# Molecular recognition of YbeY by a minibinder

On the endoribonuclease YbeY from Aquificota, a 76-residue minibinder covers a surface of strands, helix and loops that mixes hydrophobic side chains with acidic and other polar groups.

Target sequence: MNRILINKELGDRSITKKFVKEAVEKILEHLNIDNVEISITLTDDSTIKEINRQWRGKDKPTDVLSFPIDEKPPKYRYRILGDVVISLPYAKKQAEEIGLPYREEIIRLLIHGILHLLGYDHERSEKEAQVMFSLQDEIFENIRSYFSRTTQT

Starting binder sequence: MSREEDIAEFRVYVRRLARQFKNIPPVAVFYRGDLLIAFFNAGGKLYPLAFDADGDPEQIYINAKDSLERLVRKAQ

A model of the two together, with the target as the first chain:
């Protein structure tokens, strides 16, 4: 059993905590990962911009940030993977630009952020990038098919 | 103790404190130089806190408790 902590500011009814929790559960299931804790924060451009400034010294918004930890504290049940922070308005604009449904863009960003928590990378080498993007695409198709089936019943 | 281990223990400690003080969970925790930076979402506002980790780890926990108590008072 995994522990999925979701921090969401109110005001976006299309991206619910239930939807995000279920998406993260399916991502972890696909990856055969169990007994982990992960934190997901759904926020705005100004918040993610400030976090990015403090972390990387870059004073501009982004779609997703990942803070890997991958440690099991003493006397704690879960291995803590880390934090994923997503800007909902950034993601919505990006989905419109690429022609992807908004909920599917959120799924894509969740997958991307979680793979970073697990140590996958797309900046160190072309081979590592191909592995990460190939896995990302595989998970994405599985997850979008799952949500398509459950919403039709 | 590694920095990742420090962050992991800090998060467990802060979660226990946050339940005590109106559930103010951390949004992100990371090192910047010798500072442990933690972001908290309280009342829909982002509150960054910085802790000097170049010392006794127990001092980080004491400082975190004091900072969270002030944050709770300020957010009310």
């Amino acid at each position: 059993m995994n522990r999925i902590l979701i921090n969401k500011e109110l005001g976006d009814r299309s991206i619910t905590k239930k939807f995000v929790k279920e998406a993260v559960e399916k991502i972890l299931e696909h990856l055969n990962i169990d007994n982990v804790e992960i934190s997901i924060t759904l926020t705005d451009d100004s918040t993610i911009k400030e976090i990015n400034r403090q972390w990387r010294g870059k004073d501009k918004p982004t779609d997703v940030l990942s803070f890997p930890i991958d440690e099991k504290p003493p006397k704690y049940r879960y291995r803590i993977l880390g934090d994923v922070v997503i800007s909902l308005p950034y993601a919505k604009k990006q989905a419109e630009e690429i022609g992807l449904p908004y909920r599917e863009e959120i799924i894509r960003l969740l997958i991307h952020g979680i793979l970073h928590l697990l140590g996958y990378d797309h900046e160190r080498s072309e081979k590592e990038a191909q592995v990460m993007f190939s896995l990302q695409d595989e998970i994405f198709e599985n997850i979008r098919s799952y949500f398509s089936r459950t919403t039709q019943t | 103790m590694s920095r990742e281990e420090d962050i992991a223990e800090f998060r467990v400690y802060v979660r226990r404190l946050a339940r005590q003080f109106k559930n103010i969970p951390p949004v992100a925790v990371f090192y910047r130089g010798d500072l442990l930076i933690a972001f908290f979402n309280a009342g829909g506002k982002l509150y960054p806190l910085a802790f000097d980790a170049d010392g006794d780890p127990e001092q980080i926990y004491i400082n975190a408790k004091d900072s969270l108590e002030r944050l709770v008072r300020k957010a009310q």

The binder's first helix lies along target loop residues I69, E71, P73 and P74 and reaches the acidic E37 and D83. Its strands cover the target's T41, F67 and helical stretch from T47 to W55.

All structures and binding outcomes here are computed predictions, with no experimental measurements behind them. Each design mutates the reference, meaning the best binder so far, and is compared with it.

## Design 1: E9→Q, R11→M, P25→F

Once these mutations are made, the predicted interaction with the target is undermined. In the reference, binder R11 forms a salt bridge with target D83, while E9 rests against target P74 and P25 grazes target N7. The variant cannot be placed reliably. Losing the salt bridge is one plausible cause, since methionine has no charge.

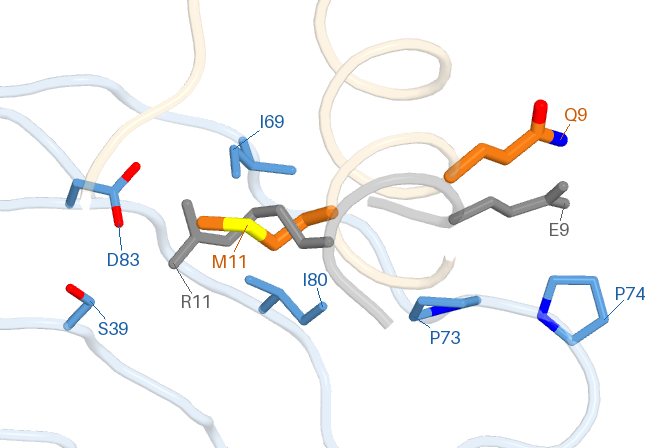
R11→M and E9→Q overlaid on the reference pose, with old side chains gray, new ones orange and target residues, including P74 and D83, blue. Here and below, any dashes link polar atoms that lie close in one sampled model; the text goes by what most predictions agree on, which may be fewer bonds.

## Design 2: E5→M, A8→V

With E5→M and A8→V installed, the binder is expected to prove inferior. Methionine removes a negative charge near target E71, which might help, but valine adds bulk where alanine meets target P73. No dependable complex emerges, so crowding remains a conjecture.

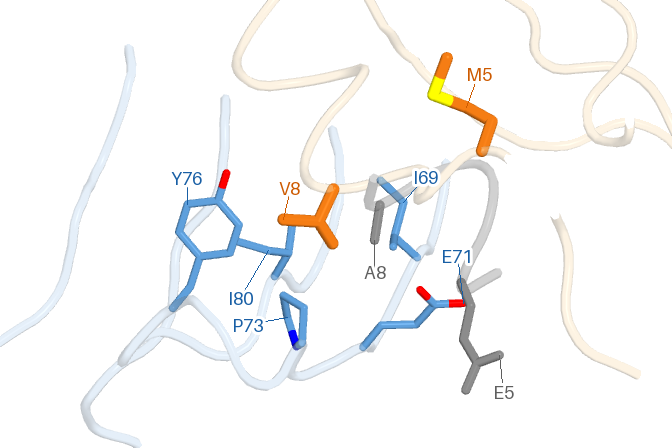
A8→V and E5→M beside target I69, E71 and P73.

## Design 3: F39→L, G44→A

Carrying F39→L and G44→A, the modelled complex appears about as stable as the reference. Binder F39 touches target E50, I51 and Q54; leucine, in a shifted pose, meets I51 and W55. Position 44 loses a faint contact with target E9. Leucine seems to supply adequate hydrophobic packing here, but neither mutation is kept.

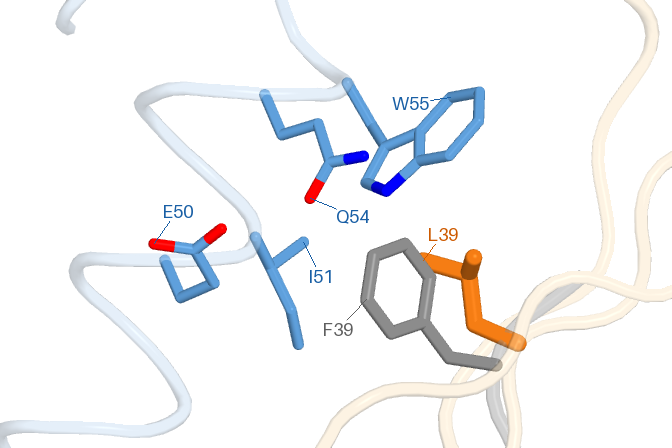
F39→L among target E50, I51, Q54 and W55.

## Design 4: P25→S, L46→F

The P25→S, L46→F variant looks like a better binder than the reference in the prediction. Serine donates or accepts a hydrogen bond where proline only brushes target N7. At position 46, phenylalanine keeps leucine's contact with target T47 and exchanges E50 for E9. Elsewhere, binder A28 reaches target D83, and binder R15 loses its salt bridge to E37.

The new hydrogen bond, the broader ring or both may account for the gain. This design becomes the reference.

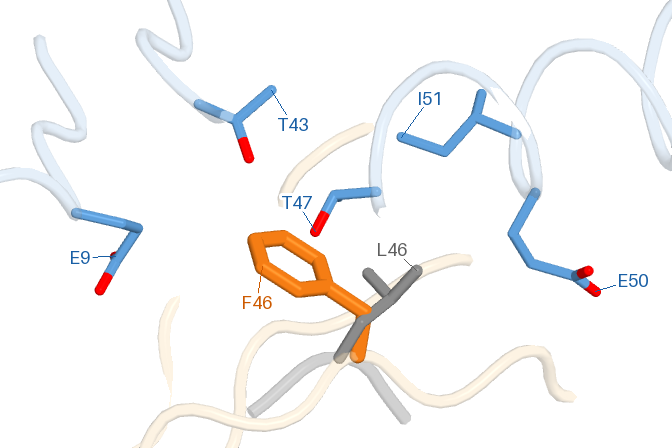
L46→F near target E9, T47 and E50.

## Design 5: A8→D, R11→E, S25→Q

Under these mutations, predicted affinity moves sharply downward. In the new reference, binder R11 pairs with target E37 and D83 and lies against I69 and I80. Glutamate would probably repel those acids. Aspartate also adds charge beside target P73, and glutamine may be too long to copy serine's bond to N7. No reliable structure separates these effects.

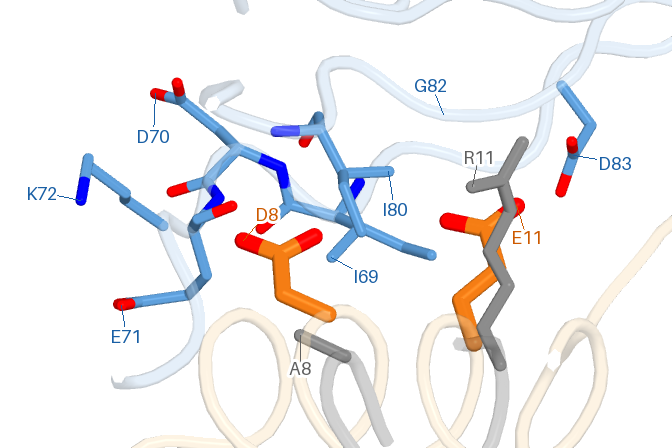
R11→E and A8→D overlaid on the reference pose, near target I69, E71, I80 and D83.

## Design 6: V27→F, F46→L

With V27→F and F46→L in place, the target is predicted to be engaged far worse than by the reference. Binder V27 sits against target T41, where a ring may not fit, and reverting F46 removes the ring that covers target E9 and T47. The variant finds no convincing position.

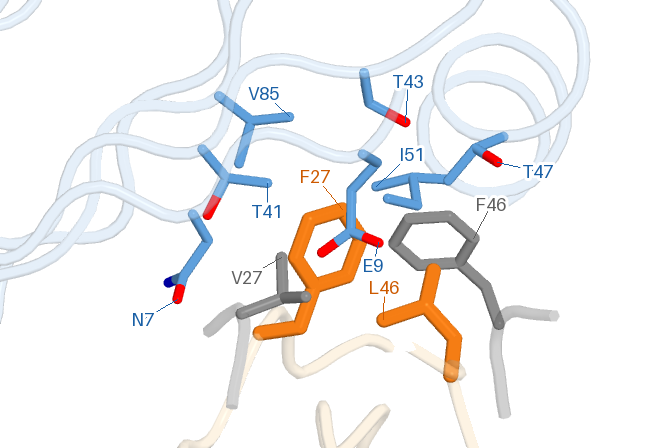
V27→F and F46→L near target E9, T41 and T47.

## Design 7: A8→S, F30→V, N41→K

Once these mutations are made, the computed interaction is severely undermined. Binder F30 spans target Q54, W55 and F67, a patch valine is probably too small to cover. Lysine may disrupt the hydrogen bond from binder N41 to target E9, and serine adds polarity beside P73. The new contacts are unresolved.

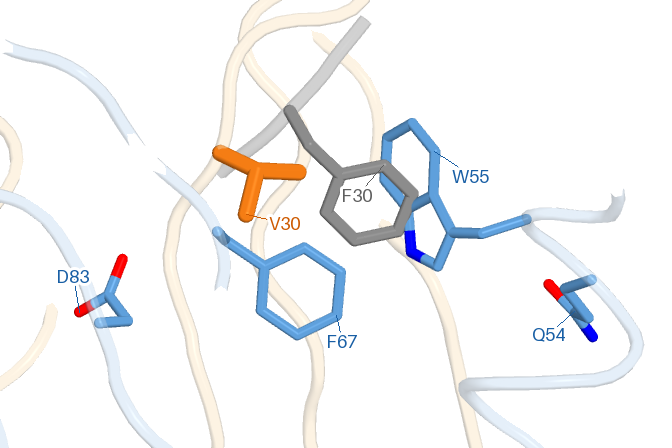
F30→V facing target Q54, W55 and F67.

## Design 8: R15→Y, V27→L

With R15→Y and V27→L installed, the binder is expected to prove far inferior. Tyrosine cannot reproduce the salt bridge from binder R15 to target D83, and leucine needs more room than valine beside target T41. Either could explain why no clear binding mode appears.

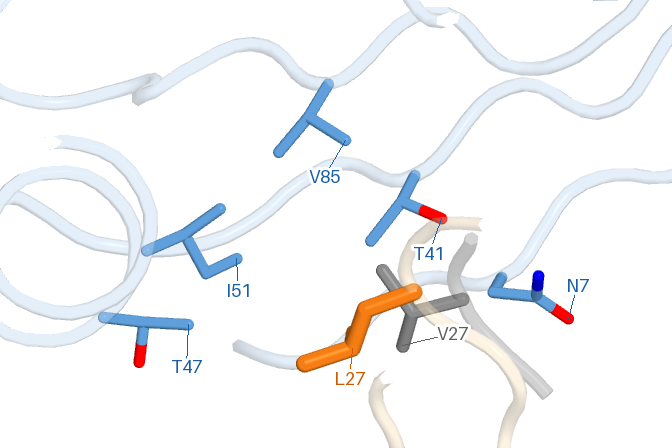
V27→L near target T41, T47 and V85.

## Design 9: E4→A, R19→L, F39→N

Carrying these mutations, the modelled complex appears much less stable than the reference. Alanine shortens a side chain that touches target E71, and asparagine replaces the hydrophobic ring over E50 and I51 with a small amide. Any relief from removing binder R19's charge near target R3 seems outweighed, although the variant's placement is uncertain.

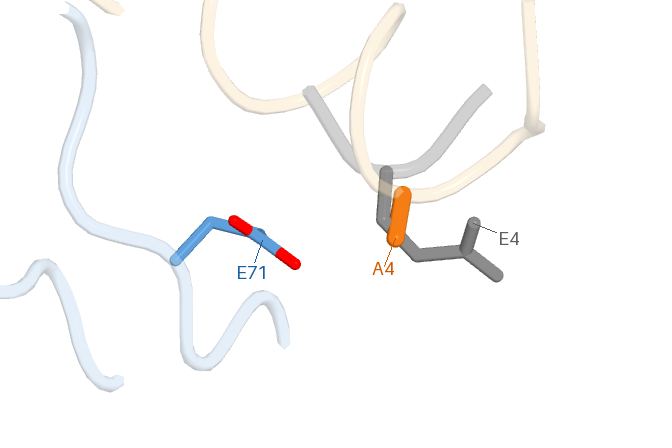
E4→A overlaid on the reference pose, beside target E71.

## Design 10: V27→F, A28→S, F39→L

This variant looks, by prediction, like a far worse binder than the reference. It has no trustworthy bound structure. F39→L is tolerated in design 3, on an earlier background, so suspicion falls on the bulky ring beside target T41 and on the hydroxyl added where binder A28 meets target F67 and D83.

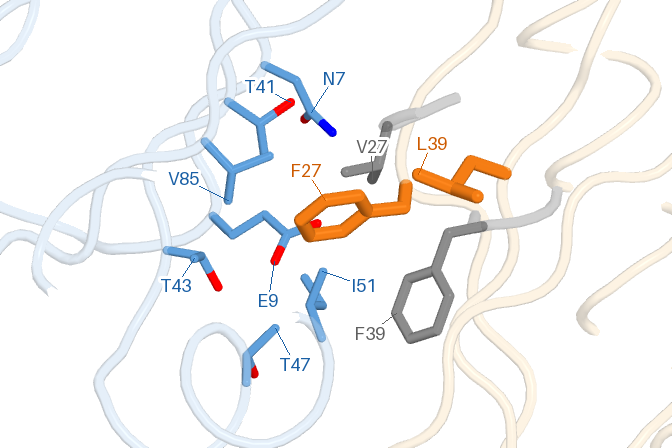
V27→F and F39→L with target T41, T47, I51 and V85.

## Design 11: R11→Q, F39→Q, F46→D

Under these mutations, computed affinity falls steeply. Binder position 11 loses the charge that pairs with target E37 and D83, and polar groups replace the rings over target I51 and T47. Aspartate 46 might also repel target E9. Without a credible model of the complex, the loss cannot be apportioned.

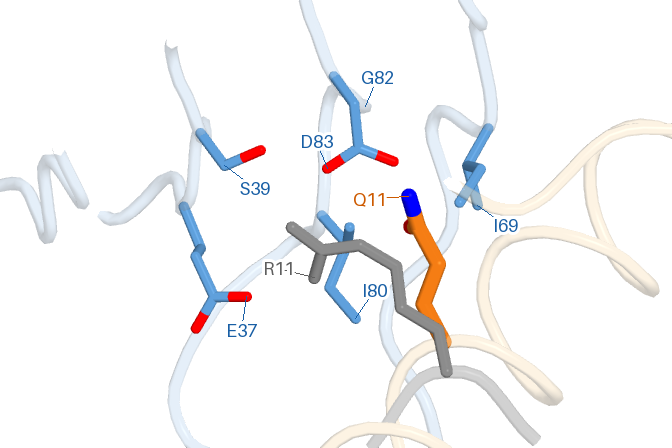
R11→Q overlaid on the reference pose, near target E37, I69, I80 and D83.

## Design 12: F30→L, F46→M

With F30→L and F46→M in place, predicted engagement of the target is far worse than with the reference. Both replacements are hydrophobic, yet the binder has no well-defined placement. Flat rings may fit better against target W55 and F67, against E9 and T47, or at both sites.

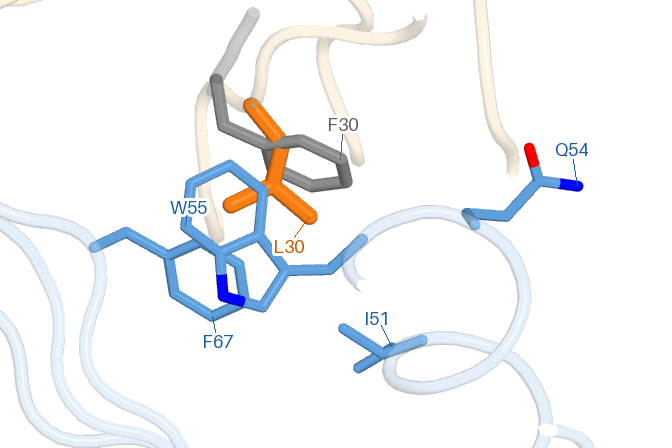
F30→L overlaid on the reference pose, facing target Q54, W55 and F67.

## Design 13: R11→E, F46→L

Once R11→E and F46→L are made, the predicted interaction is greatly weakened. Charge reversal again confronts target E37 and D83, and the ring over T47 is again removed. The complex is unresolved, but the starting binder forms an interface with L46, which makes repulsion the likelier main cause.

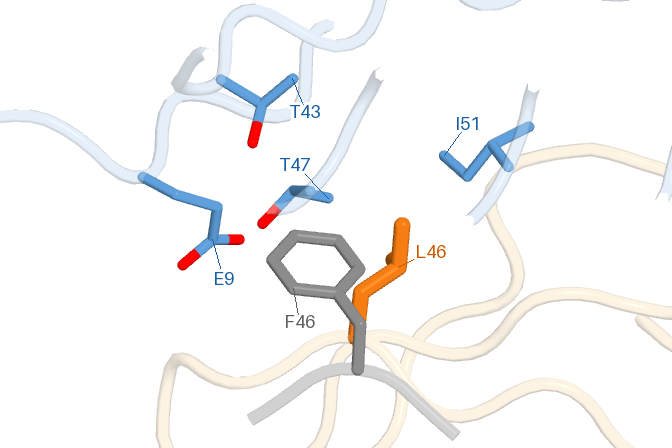
F46→L overlaid on the reference pose, near target E9 and T47.

## Design 14: R11→Y, G33→D, P48→V

With these mutations installed, the binder is expected to prove far superior. Tyrosine 11 gives up arginine's salt bridges but still lies against target I69 and I80, and it hydrogen-bonds to D83. A hydrophobic ring with a polar tip plausibly suits this mixed site. Valine 48 touches target Q54 as proline does, while aspartate 33 sits near the like-charged E71, so their contacts do not explain the gain.

The binder also shifts. Its V27 gains a backbone hydrogen bond to target T41 and contact with T47, and its S25 bonds to target E9, while its helix loses contacts with P74 and Y76. No mutation is isolated, and all three pass into the new reference.

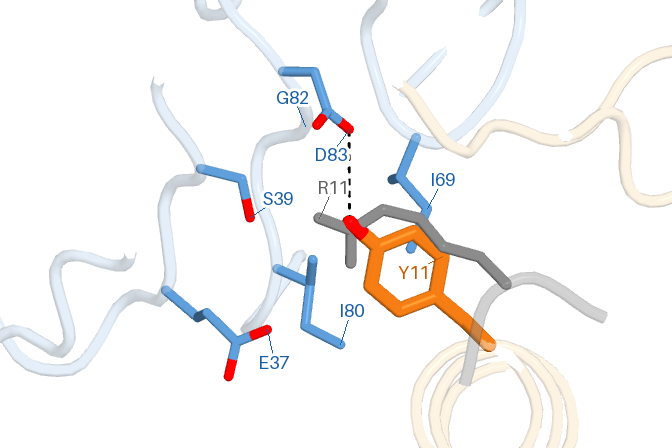
R11→Y among target E37, I69, I80 and D83.

## Design 15: I7→L, V27→L, R32→K

Carrying these mutations, the modelled complex appears less stable than the reference. Leucine 27 keeps the backbone bond to target T41 and reaches E9 and I51, but loses V85. Lysine 32 lacks arginine's contact with target W55, which binder I37 also leaves. Position 7 has no steady contact in either form. Uncovering W55 or a poorer fit at 27 may be responsible.

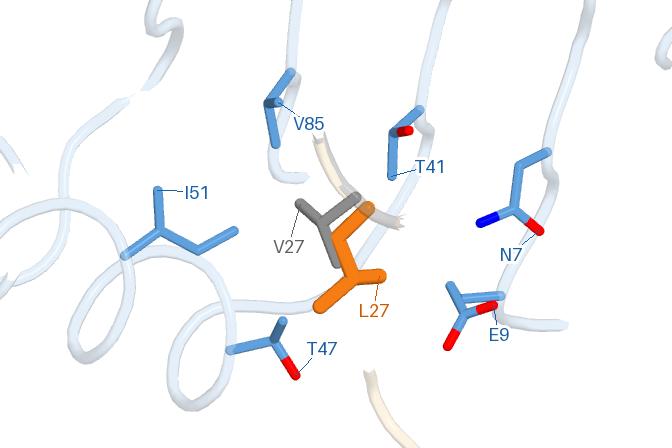
V27→L among target E9, T41, I51 and V85.

## Design 16: V27→L, I37→V

The V27→L, I37→V variant is predicted to be a worse binder than the reference. Leucine again loses target V85, and the shorter valine 37 no longer reaches W55. As the pose shifts, binder Y31 loses its backbone hydrogen bond with target I69. Even conservative size changes seem able to disturb contacts elsewhere on the sheet.

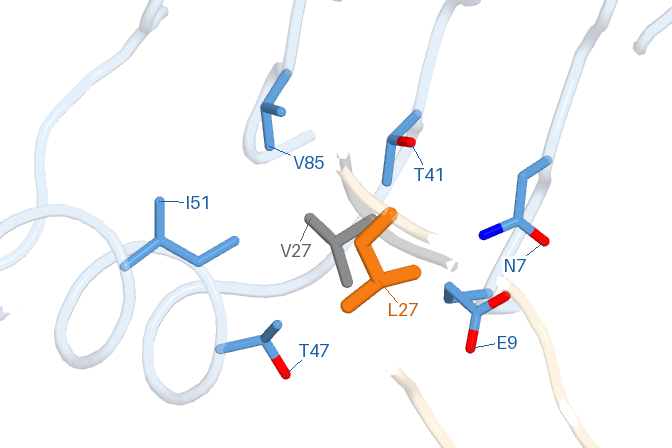
V27→L beside target E9, T41, T47 and V85.

## Design 17: Y31→E, N41→S

Under Y31→E and N41→S, predicted affinity moves downward. Glutamate 31 only skims target W55, giving up tyrosine's packing and backbone bond with I69. Serine 41 keeps the hydrogen bond to target E9 but loses that to T47, perhaps for lack of reach. The binder moves, and its S25 and P26 also lose their bonds to target N7.

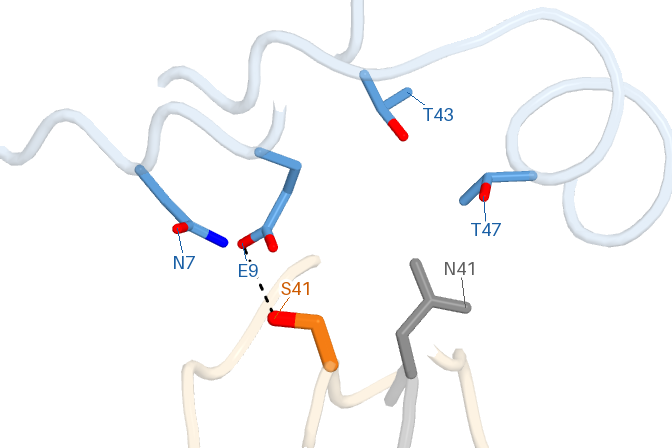
N41→S near target E9 and T47.

## Design 18: Y11→V, V27→T

With Y11→V and V27→T in place, the target is expected to be engaged far worse than by the reference. Valine 11 retains target I69 but loses I80 and the hydrogen bond to D83. Threonine 27 gains a bond to target E9 but leaves T47 and V85, and the shifted binder loses the hydrogen bonds of S25 and Y31. The added polar contact apparently cannot repay these losses.

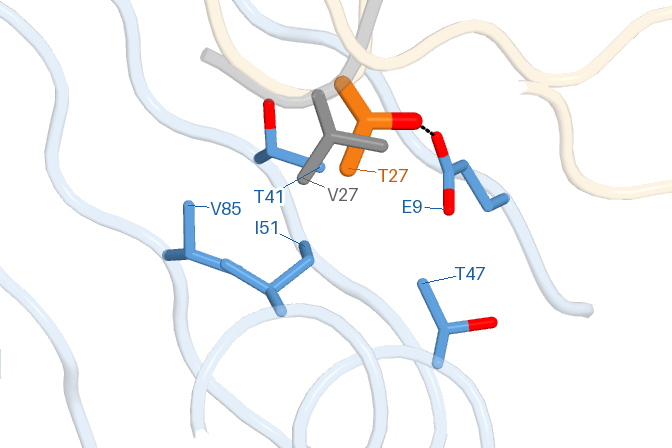
V27→T among target E9, T41, T47 and V85.

## What YbeY asks of a binder

Design 14 is the best overall and is predicted to bind far better than the start. It carries R11→Y, P25→S, G33→D, L46→F and P48→V.

Final binder sequence: MSREEDIAEFYVYVRRLARQFKNISPVAVFYRDDLLIAFFNAGGKFYVLAFDADGDPEQIYINAKDSLERLVRKAQ

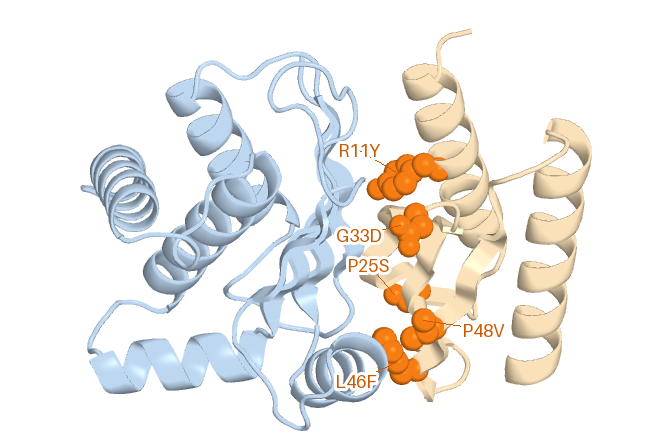
The final complex, with the target pale blue, the binder pale orange and side chains that differ from the start as orange spheres.

The predictions favor a first strand held by backbone hydrogen bonds, from binder P26, V27, V29 and Y31 to target N7, T41, D83 and I69 respectively. Compact, nonpolar side chains suit positions 27 and 28. Nearby, short polar residues serve well: binder S25 bonds to target N7 and E9, and binder N41 to target E9 and T47.

Over the target's I51, W55 and F67, they favor a hydrophobic cover from binder F30, I37, F39 and F46, flanked by R32 and V48. On the binder's helix, they favor tyrosine at 11, which combines packing with a hydrogen bond, and arginine at 15, which pairs with target D83.

Designs fare worse in prediction when they include an acid at 11, a larger or polar residue at 27, a polar residue at 39, or loss of the ring at 30 or 46. Because these mutations all occur alongside others, each preference remains an inference.